# Fitting a minibinder to a thioredoxin surface

How can a small helical protein cover exposed aromatic and proline rings while accommodating the charges and backbone groups beside them? Burying nonpolar surface is generally favorable, but a polar group stripped of water needs a new partner. This is the problem that a thioredoxin family protein from Mycoplasma phocimorsus poses for a 92-residue minibinder.

Target sequence: MLLETTKSQLGNTLETGTKLLVFHAVWCPPCKMLKGELEQLDKLDLLPIFRVDIDVDKQFATDHGVQSIPTGFVYKDGQIVDKFQGFQTVDQLKSLVEKYL

Starting binder: QKKLKSIEKMARKLAKVFYEIAKLRSKDGGFNEAEQIKDSYEFYFEQLKERKTNEERKEFIREQIEIIREGFKDGEGEEYIEILENLVRELA

Backbone model:
Amino acid sequence: MLLETTKSQLGNTLETGTKLLVFHAVWCPPCKMLKGELEQLDKLDLLPIFRVDIDVDKQFATDHGVQSIPTGFVYKDGQIVDKFQGFQTVDQLKSLVEKYL
Amino acid sequence: QKKLKSIEKMARKLAKVFYEIAKLRSKDGGFNEAEQIKDSYEFYFEQLKERKTNEERKEFIREQIEIIREGFKDGEGEEYIEILENLVRELA
């Protein structure tokens, strides 16, 4: 599942299991290309993937200390266990999340 | 080697323009200049290097311009888009 969302829409979703949370903006070219890689990752059906537009929910990005976009966080049972900055291929994303599945 | 130096120059310019746009769009700050430029440079360098001709590289740069335009309101950042349009023209 690949879903565009906000902190309030997520509710308690990040508190259980393994999730990928990605911050982006519509004016961000590497973010646009990363969306294509995230779609490929989603086809592997490994974990839920959530995207947050920083222009829609800036506070959520600020609370995560996001200093560049795209930036993503791997959540496991409510804890950030890993992250990436910048563009990643589907193979890089897969290698990252598999460590926590 | 001269091709790689040209690609490096293009990637640096794209990354700098993208950072300036990110700074313009982020009123609270929060973006780190060095981190954003580094990440963007790596992205642009690899994308430009993968293309085999300058015509393909011009097409890639035009796509970046279109993505950036989608994020602008009321013509904000037009000077940055002009910098990229000049880059396309110089690549002749």
């Amino acid at each position: 599942m690949l879903l565009e969302t906000t902190k309030s829409q997520l509710g308690n979703t990040l508190e259980t299991g393994t999730k990928l949370l990605v911050f982006h903006a519509v004016w961000c070219p590497p973010c646009k290309m990363l969306k294509g890689e995230l779609e490929q990752l989603d086809k592997l059906d490994l974990l839920p993937i959530f995207r947050v537009d920083i222009d829609v929910d800036k506070q959520f990005a600020t609370d995560h200390g996001v200093q560049s976009i795209p930036t993503g966080f791997v959540y496991k049972d409510g804890q950030i266990v890993d992250k990436f900055q910048g563009f990643q291929t589907v193979d890089q994303l897969k290698s990252l999340v598999e460590k926590y599945l | 080697q001269k091709k790689l130096k040209s690609i490096e120059k293009m990637a640096r310019k794209l990354a700098k323009v993208f950072y300036e746009i990110a700074k313009l769009r982020s009123k609270d700050g929060g973006f780190n200049e060095a981190e954003q430029i580094k990440d963007s440079y790596e992205f642009y360098f690899e994308q430009l290097k993968e293309r085999k001709t300058n015509e393909e590289r011009k097409e890639f740069i035009r796509e970046q311009i279109e993505i950036i335009r989608e994020g602008f309101k009321d013509g904000e950042g037009e000077e940055y888009i002009e910098i990229l349009e000049n880059l396309v023209r110089e690549l002749a």

All structures here are computed, so every effect on binding is a prediction, not a measurement. Each round makes substitutions in the incumbent, the best design so far, and is judged against it. Residues belong to the binder unless marked as the target's.

## The helices and the target's tryptophan-proline patch

Is binding diminished by Ala22 to Pro with Lys27 to Glu? Yes, predicted binding falls sharply, and the starting design stays. Pro22 still meets target Trp27, but proline lacks a backbone NH and may distort helix 1. In the loop, Glu27 gives up a faint contact with target Lys58. Either substitution could contribute.

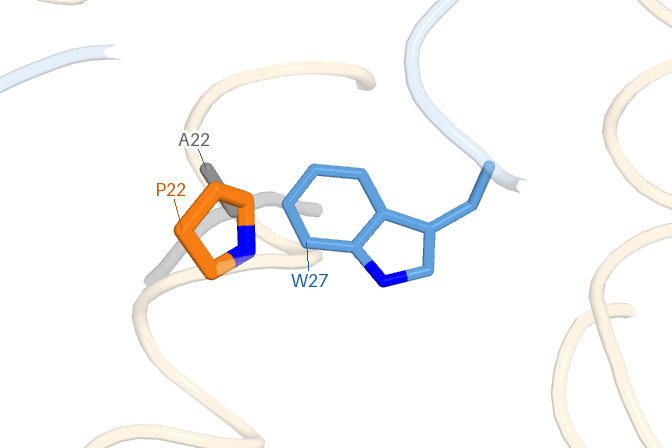
Ala22 to Pro beside target Trp27, with the old side chain gray, the new one orange and the target blue. Here and below, any dashes link polar atoms that lie close in one sampled model; some don't hold up in repeat predictions, and the text doesn't count them.

Is Phe18 to Met with Asn32 to Gly affinity-enhancing, affinity-reducing or neutral? Affinity-reducing in the model, so neither is kept. In helix 1, Met18 retains target Trp27, Cys28 and Pro29 but misses Pro30. Gly32 preserves the loop's backbone hydrogen bond to target Gln67 but has no side chain to rest against it. Thinner packing is a plausible cause.

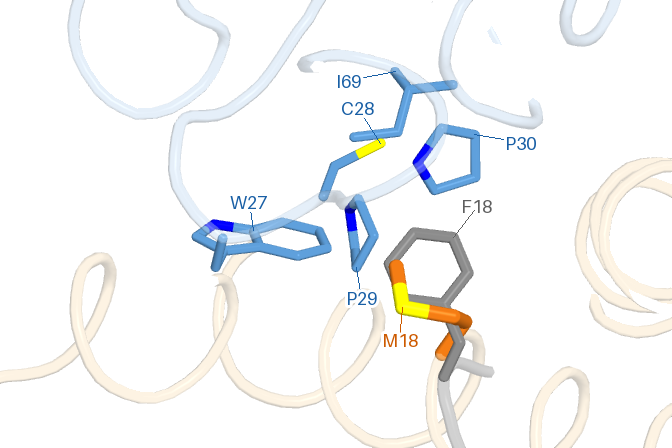
Phe18 to Met with target Trp27, Cys28, Pro29, Pro30 and Ile69.

How does Glu35 to Lys with Ile67 to Ala change affinity? It is predicted to lower it greatly, and the incumbent stands. In helix 2, Lys35 lies against target Gln85 without glutamate's hydrogen bond. In helix 3, Ala67 keeps target Pro29 and Lys32 but falls short of Trp27, perhaps leaving that ring less covered.

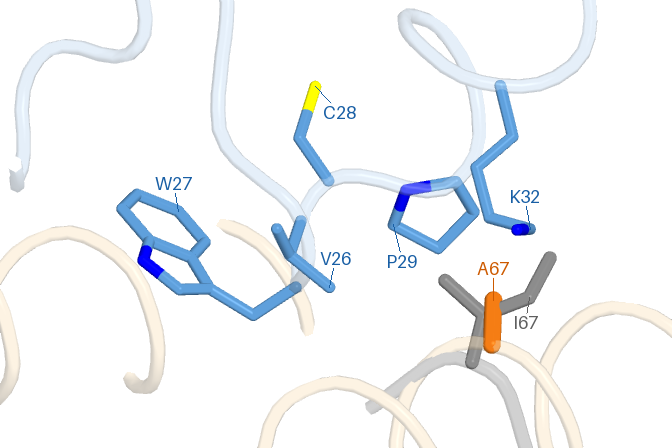
Ile67 to Ala with target Trp27, Pro29 and Lys32.

Does Asp28 to Glu with Phe43 to Leu make a weaker binder? Yes, weaker by prediction, and both are dropped. Despite its unchanged charge, Glu28 loses the loop's salt bridge to target Lys58, suggesting that length matters. In helix 2, Leu43 holds target Pro30, Met33 and Phe87 but no longer reaches Pro29.

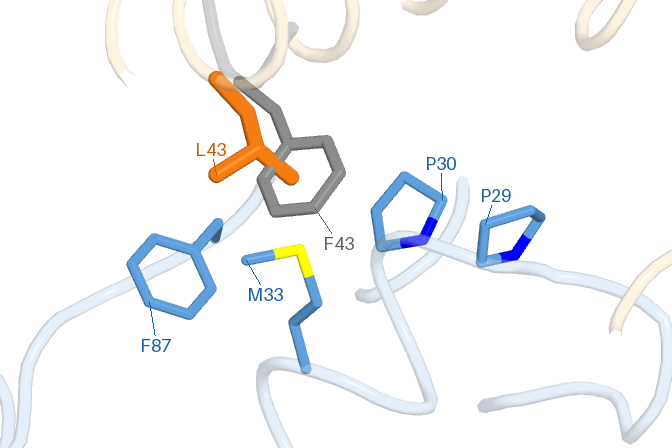
Phe43 to Leu with target Pro29, Pro30, Met33 and Phe87.

Is binding diminished by Phe18 to Met with Ile67 to Val? Yes, computed binding is diminished, and the incumbent remains. This time Met18 keeps all of phenylalanine's partners, while the shorter Val67 loses target Trp27, as alanine did. That loss may matter, though methionine could also fit the same neighbors less well than a flat ring.

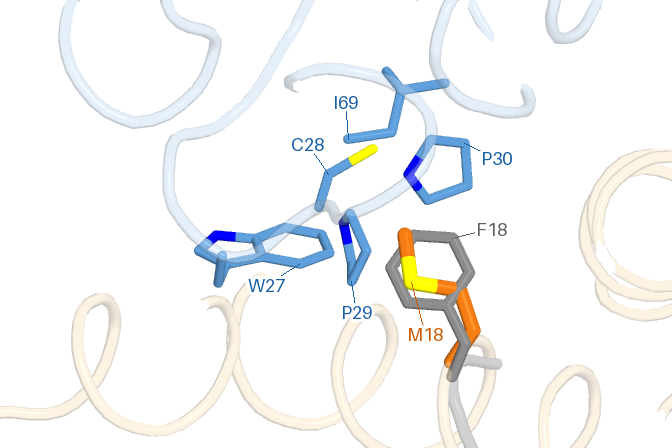
Phe18 to Met beside target Trp27 through Pro30 and Ile69.

Would Phe18 to Leu with Phe43 to Met enhance affinity, reduce it or be neutral? It reduces modelled affinity and is set aside. Leu18 loses target Cys28 and Pro29, Met43 also loses that proline, and Phe31 leaves target Trp27. Aromatic faces pair well with proline rings, which may explain why these nonpolar replacements fall short.

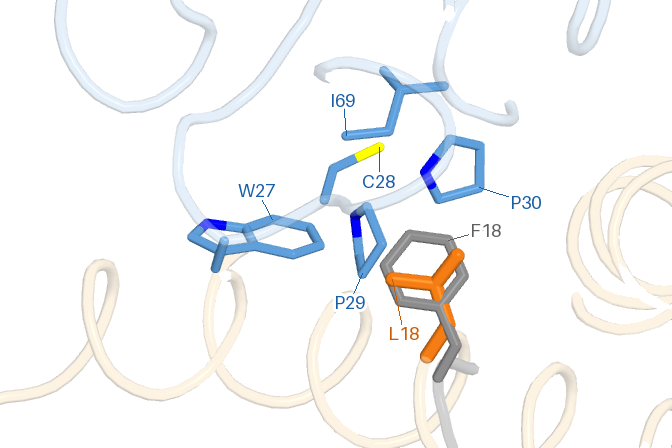
Phe18 to Leu with target Trp27, Cys28, Pro29 and Pro30.

## The binder's loop and the adjoining turns of helix 2

How do Arg25 to Lys, Glu35 to Ile and Asp39 to Asn change affinity? They are predicted to raise it, and all three enter the incumbent. Lys25 stays against target Trp27 but loses the salt bridge to target Asp55. Ile35 trades a hydrogen bond to target Gln85 for glancing contacts. Asn39 keeps target Gly86 but gives up hydrogen bonds to target Ser68 and Gln85. These losses do not explain the gain, though removing two carboxylates may lower the cost of shedding water.

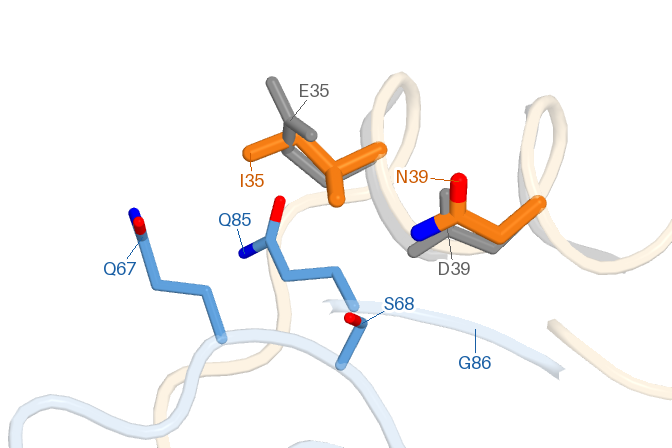
Asp39 to Asn and Glu35 to Ile with target Gln67, Ser68, Gln85 and Gly86.

Does Phe31 to Arg with Ile35 to Lys weaken the binder? Yes, it is predicted to be much weaker and is discarded. Phe31 had nestled against target Ile54, Gln67, Ser68 and Ile69, while Ile35 only skimmed the surface. The variant cannot be placed reliably, so its contacts are unknown, but a charge probably suits the space by the target's isoleucines poorly.

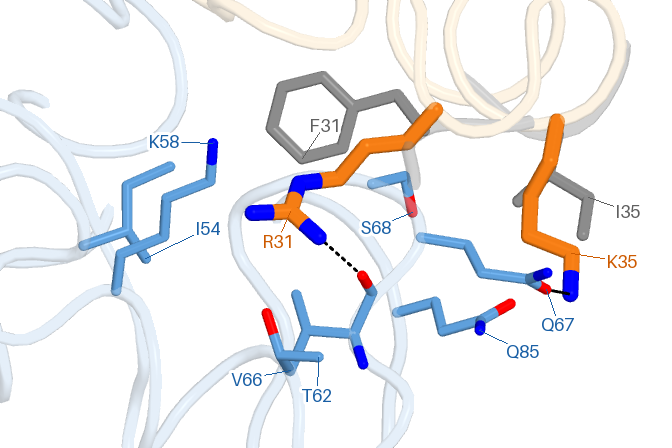
Phe31 to Arg and Ile35 to Lys with target Ile54, Gln67, Ser68 and Gln85.

Is binding diminished by Gly29 to Ala with Phe31 to Gly? Yes, severely in the prediction, so the incumbent holds. Gly29 had only brushed target Lys58 and Val66, whereas Phe31 was well engaged. Again no dependable binding arrangement emerges. Removal of the ring is the shared suspect, although neither round isolates it.

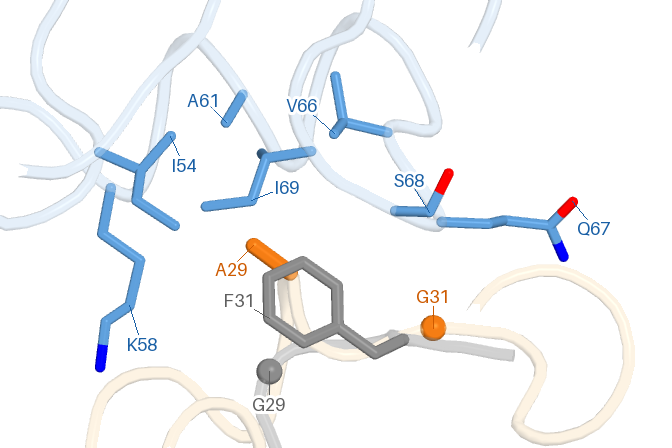
Phe31 to Gly and Gly29 to Ala with target Ile54, Lys58, Val66 and Ile69.

Is Ile35 to Thr with Ile68 to Val enhancing, reducing or neutral for affinity? Reducing, as computed, and neither carries forward. Thr35 still grazes target Ser68 and Gln85 but not Gln67, while Val68 in helix 3 loses target Pro29. A backbone hydrogen bond between Ser26 and target Lys58 also disappears. The smaller side chains may loosen the fit.

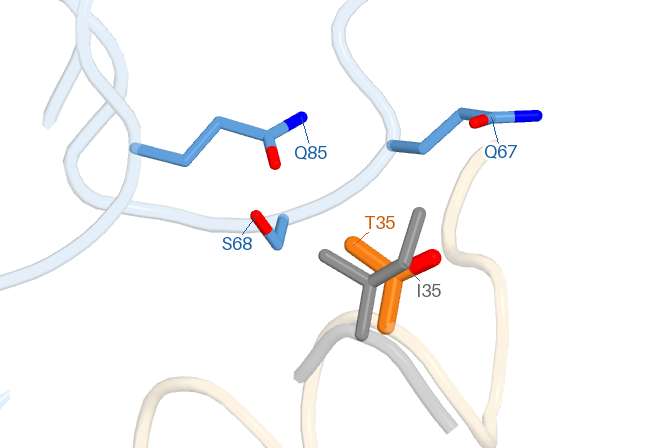
Ile35 to Thr with target Gln67, Ser68 and Gln85.

How does Gly29 to Ile with Gln36 to Leu change affinity? It raises predicted affinity, giving a new incumbent. Where glycine hardly reached the target, Ile29 rests against target Ile54 and Lys58, whose long hydrocarbon stem can support nonpolar packing. Leu36 stays on target Ser68 but forfeits a hydrogen bond to the backbone of target Ile69. Added nonpolar burial may outweigh that loss.

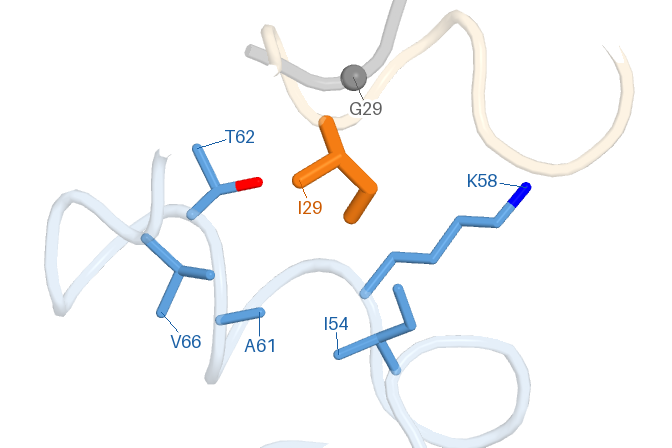
Gly29 to Ile with target Ile54, Lys58 and Val66.

Do Ile29 to Tyr, Phe43 to Leu and Tyr44 to Leu make a weaker binder? Yes, the model expects a weaker one, and none is retained. Tyr29 leaves target Ile54 but adds target Ala61, Thr62 and Val66, hydrogen bonding to that valine's backbone. Leu43 keeps its predecessor's partners, while Leu44 loses light contact with the target's prolines. Phe18 and Ile21 both leave target Trp27, so losses there may offset the loop's gains.

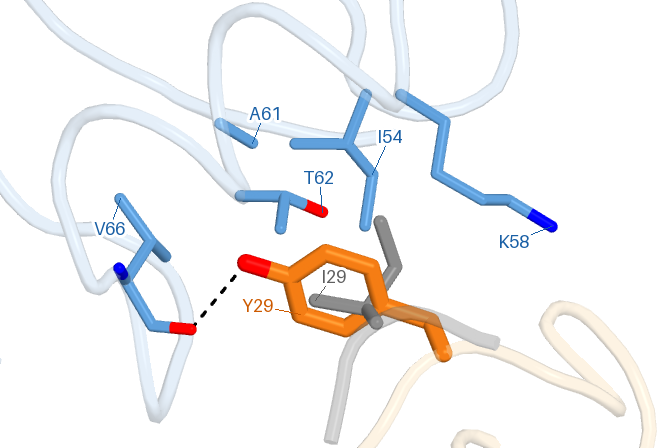
Ile29 to Tyr with target Ile54, Lys58, Ala61, Thr62 and Val66.

## Around the target's tryptophan and neighboring loops

Is binding diminished by Leu36 to Phe with Gly71 to Asn? No, predicted binding is enhanced, and both join the incumbent. Phe36 lies against target Ser68, as leucine did. In helix 3, Asn71 settles against target Val26 and Trp27, which glycine scarcely reached. Asn39 gains a hydrogen bond to target Ser68, and Tyr44 engages target Pro29. Together these may compensate for Phe18 losing target Trp27, Cys28 and Pro30.

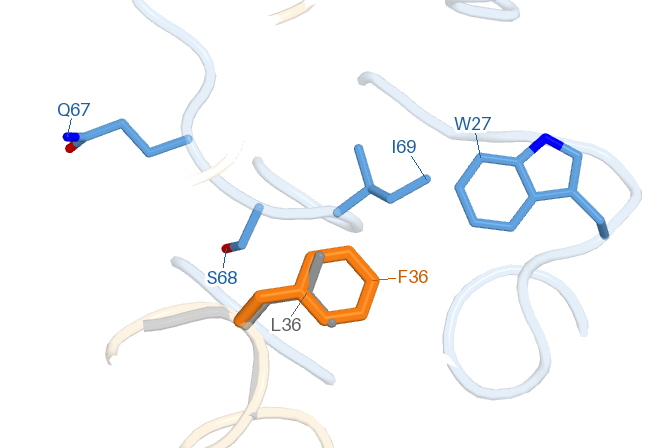
Leu36 to Phe with target Trp27, Gln67, Ser68 and Ile69.

Are Ala22 to Gly, Ile29 to Lys and Ile35 to Arg together affinity-enhancing, affinity-reducing or neutral? Strongly affinity-reducing by prediction, so the incumbent stays. Gly22 nearly loses target Trp27 and may destabilize helix 1. Lys29 abandons target Ile54 and Lys58, possibly repelled by the latter. Arg35 hydrogen bonds to target Gln67, where isoleucine only rested, but apparently cannot compensate.

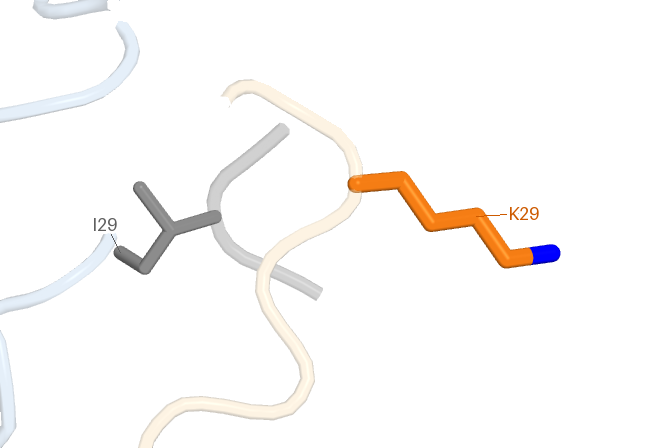
Ile29 to Lys, with the old binder laid onto the new pose and no target residue near enough to draw.

How does Ile67 to Leu with Asn71 to Arg change affinity? Computed affinity drops steeply, and the pair is rejected. Leu67 retains target Pro29 but loses Trp27 and Lys32, and Tyr44 slips off that proline. Arg71 keeps asparagine's partners and adds a hydrogen bond to the backbone of target Val26. The losses suggest that shape matters at position 67, though arginine may carry its own cost.

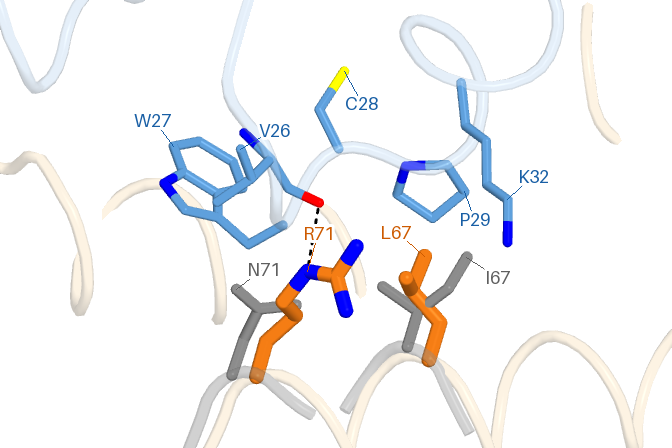
Ile67 to Leu and Asn71 to Arg with target Val26, Trp27, Pro29 and Lys32.

Do Ala22 to Phe, Lys25 to Arg and Asp28 to Gln weaken the binder? Yes, greatly in the model, and all are dropped. Phe22 and Arg25 still meet target Trp27, and Arg25 restores the salt bridge to target Asp55. Neutral Gln28 touches target Lys58 but cannot form aspartate's salt bridge. Phe18 returns to target Trp27 as Phe31 leaves it, hinting that bulk at position 22 shifts the fit.

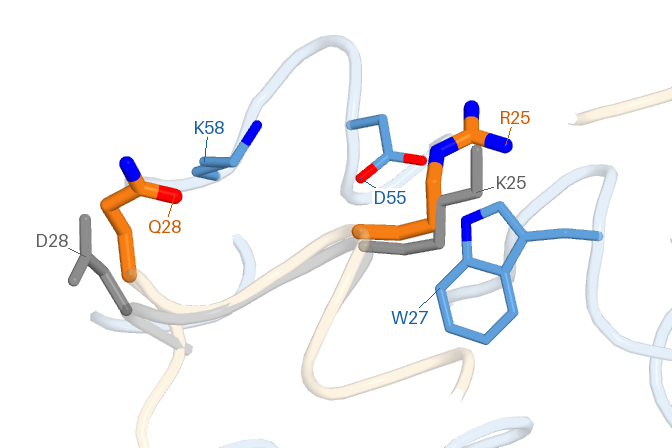
Lys25 to Arg and Asp28 to Gln with target Trp27, Asp55 and Lys58.

Is binding diminished by Asn32 to Ala, Gln64 to Ala and Ile67 to Tyr? Yes, a large loss is predicted, and the incumbent remains. Asn32 had held target Gln67, Gln64 had grazed target Pro29, and Ile67 had spanned target Trp27, Pro29 and Lys32. Tyrosine may be too large there, but the variant's placement is too uncertain for contacts to tell.

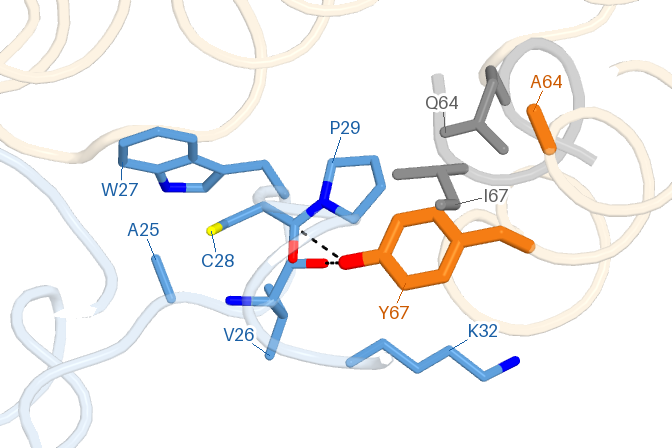
Ile67 to Tyr and Gln64 to Ala with target Trp27, Pro29 and Lys32.

Do Ala22 to Ile, Gln47 to Val and Asn71 to Leu enhance affinity, reduce it or leave it unchanged? They greatly reduce predicted affinity and are not kept. Val47 in helix 2 almost loses target Met33, and Leu71 keeps target Trp27 but not Val26. Ile22 still meets that tryptophan while Lys25 and Phe31 leave it, again suggesting crowding.

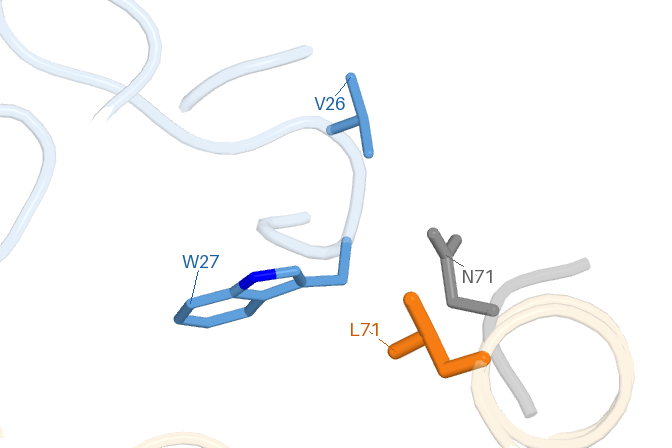
Asn71 to Leu with target Val26 and Trp27.

## The whole interface

The best design is the incumbent formed by Leu36 to Phe with Gly71 to Asn. Relative to the start, it carries Arg25 to Lys, Gly29 to Ile, Glu35 to Ile, Gln36 to Phe, Asp39 to Asn and Gly71 to Asn. It is predicted to bind far better, through a confidently modelled interface.

Final binder: QKKLKSIEKMARKLAKVFYEIAKLKSKDIGFNEAIFIKNSYEFYFEQLKERKTNEERKEFIREQIEIIRENFKDGEGEEYIEILENLVRELA

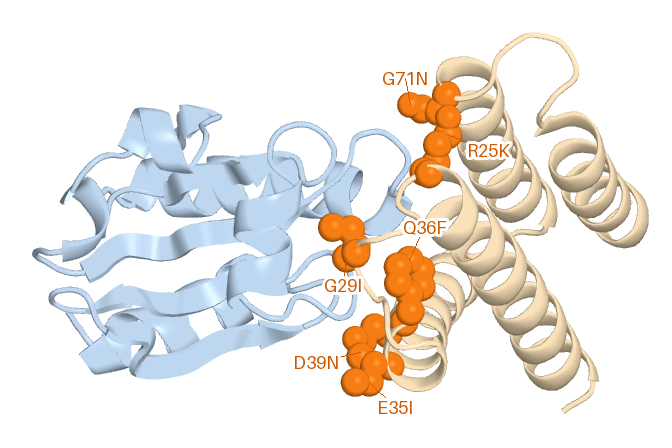
The final complex, with the target pale blue, the binder pale orange and side chains that differ from the start as orange spheres.

Because substitutions always came in groups, preferences at single positions are inferences. The predictions favor close, mostly nonpolar coverage of target Trp27, Pro29, Pro30 and Met33: aromatic rings at binder positions 18 and 43, a small alanine at 22, isoleucine at 67 and asparagine at 71. In the loop, they favor Phe31 and Ile29 against target Ile54, Asp28 paired with target Lys58, and Asn32 beside target Gln67. Facing target Gln67, Ser68 and Gln85, they favor uncharged Ile35, Phe36 and Asn39.

They disfavor variants that remove Phe31, reshape Ala22 or Ile67, or put a positive charge at 29, 31, 35 or 71. An extra hydrogen bond or salt bridge is not enough, in these predictions, when the surrounding packing is lost.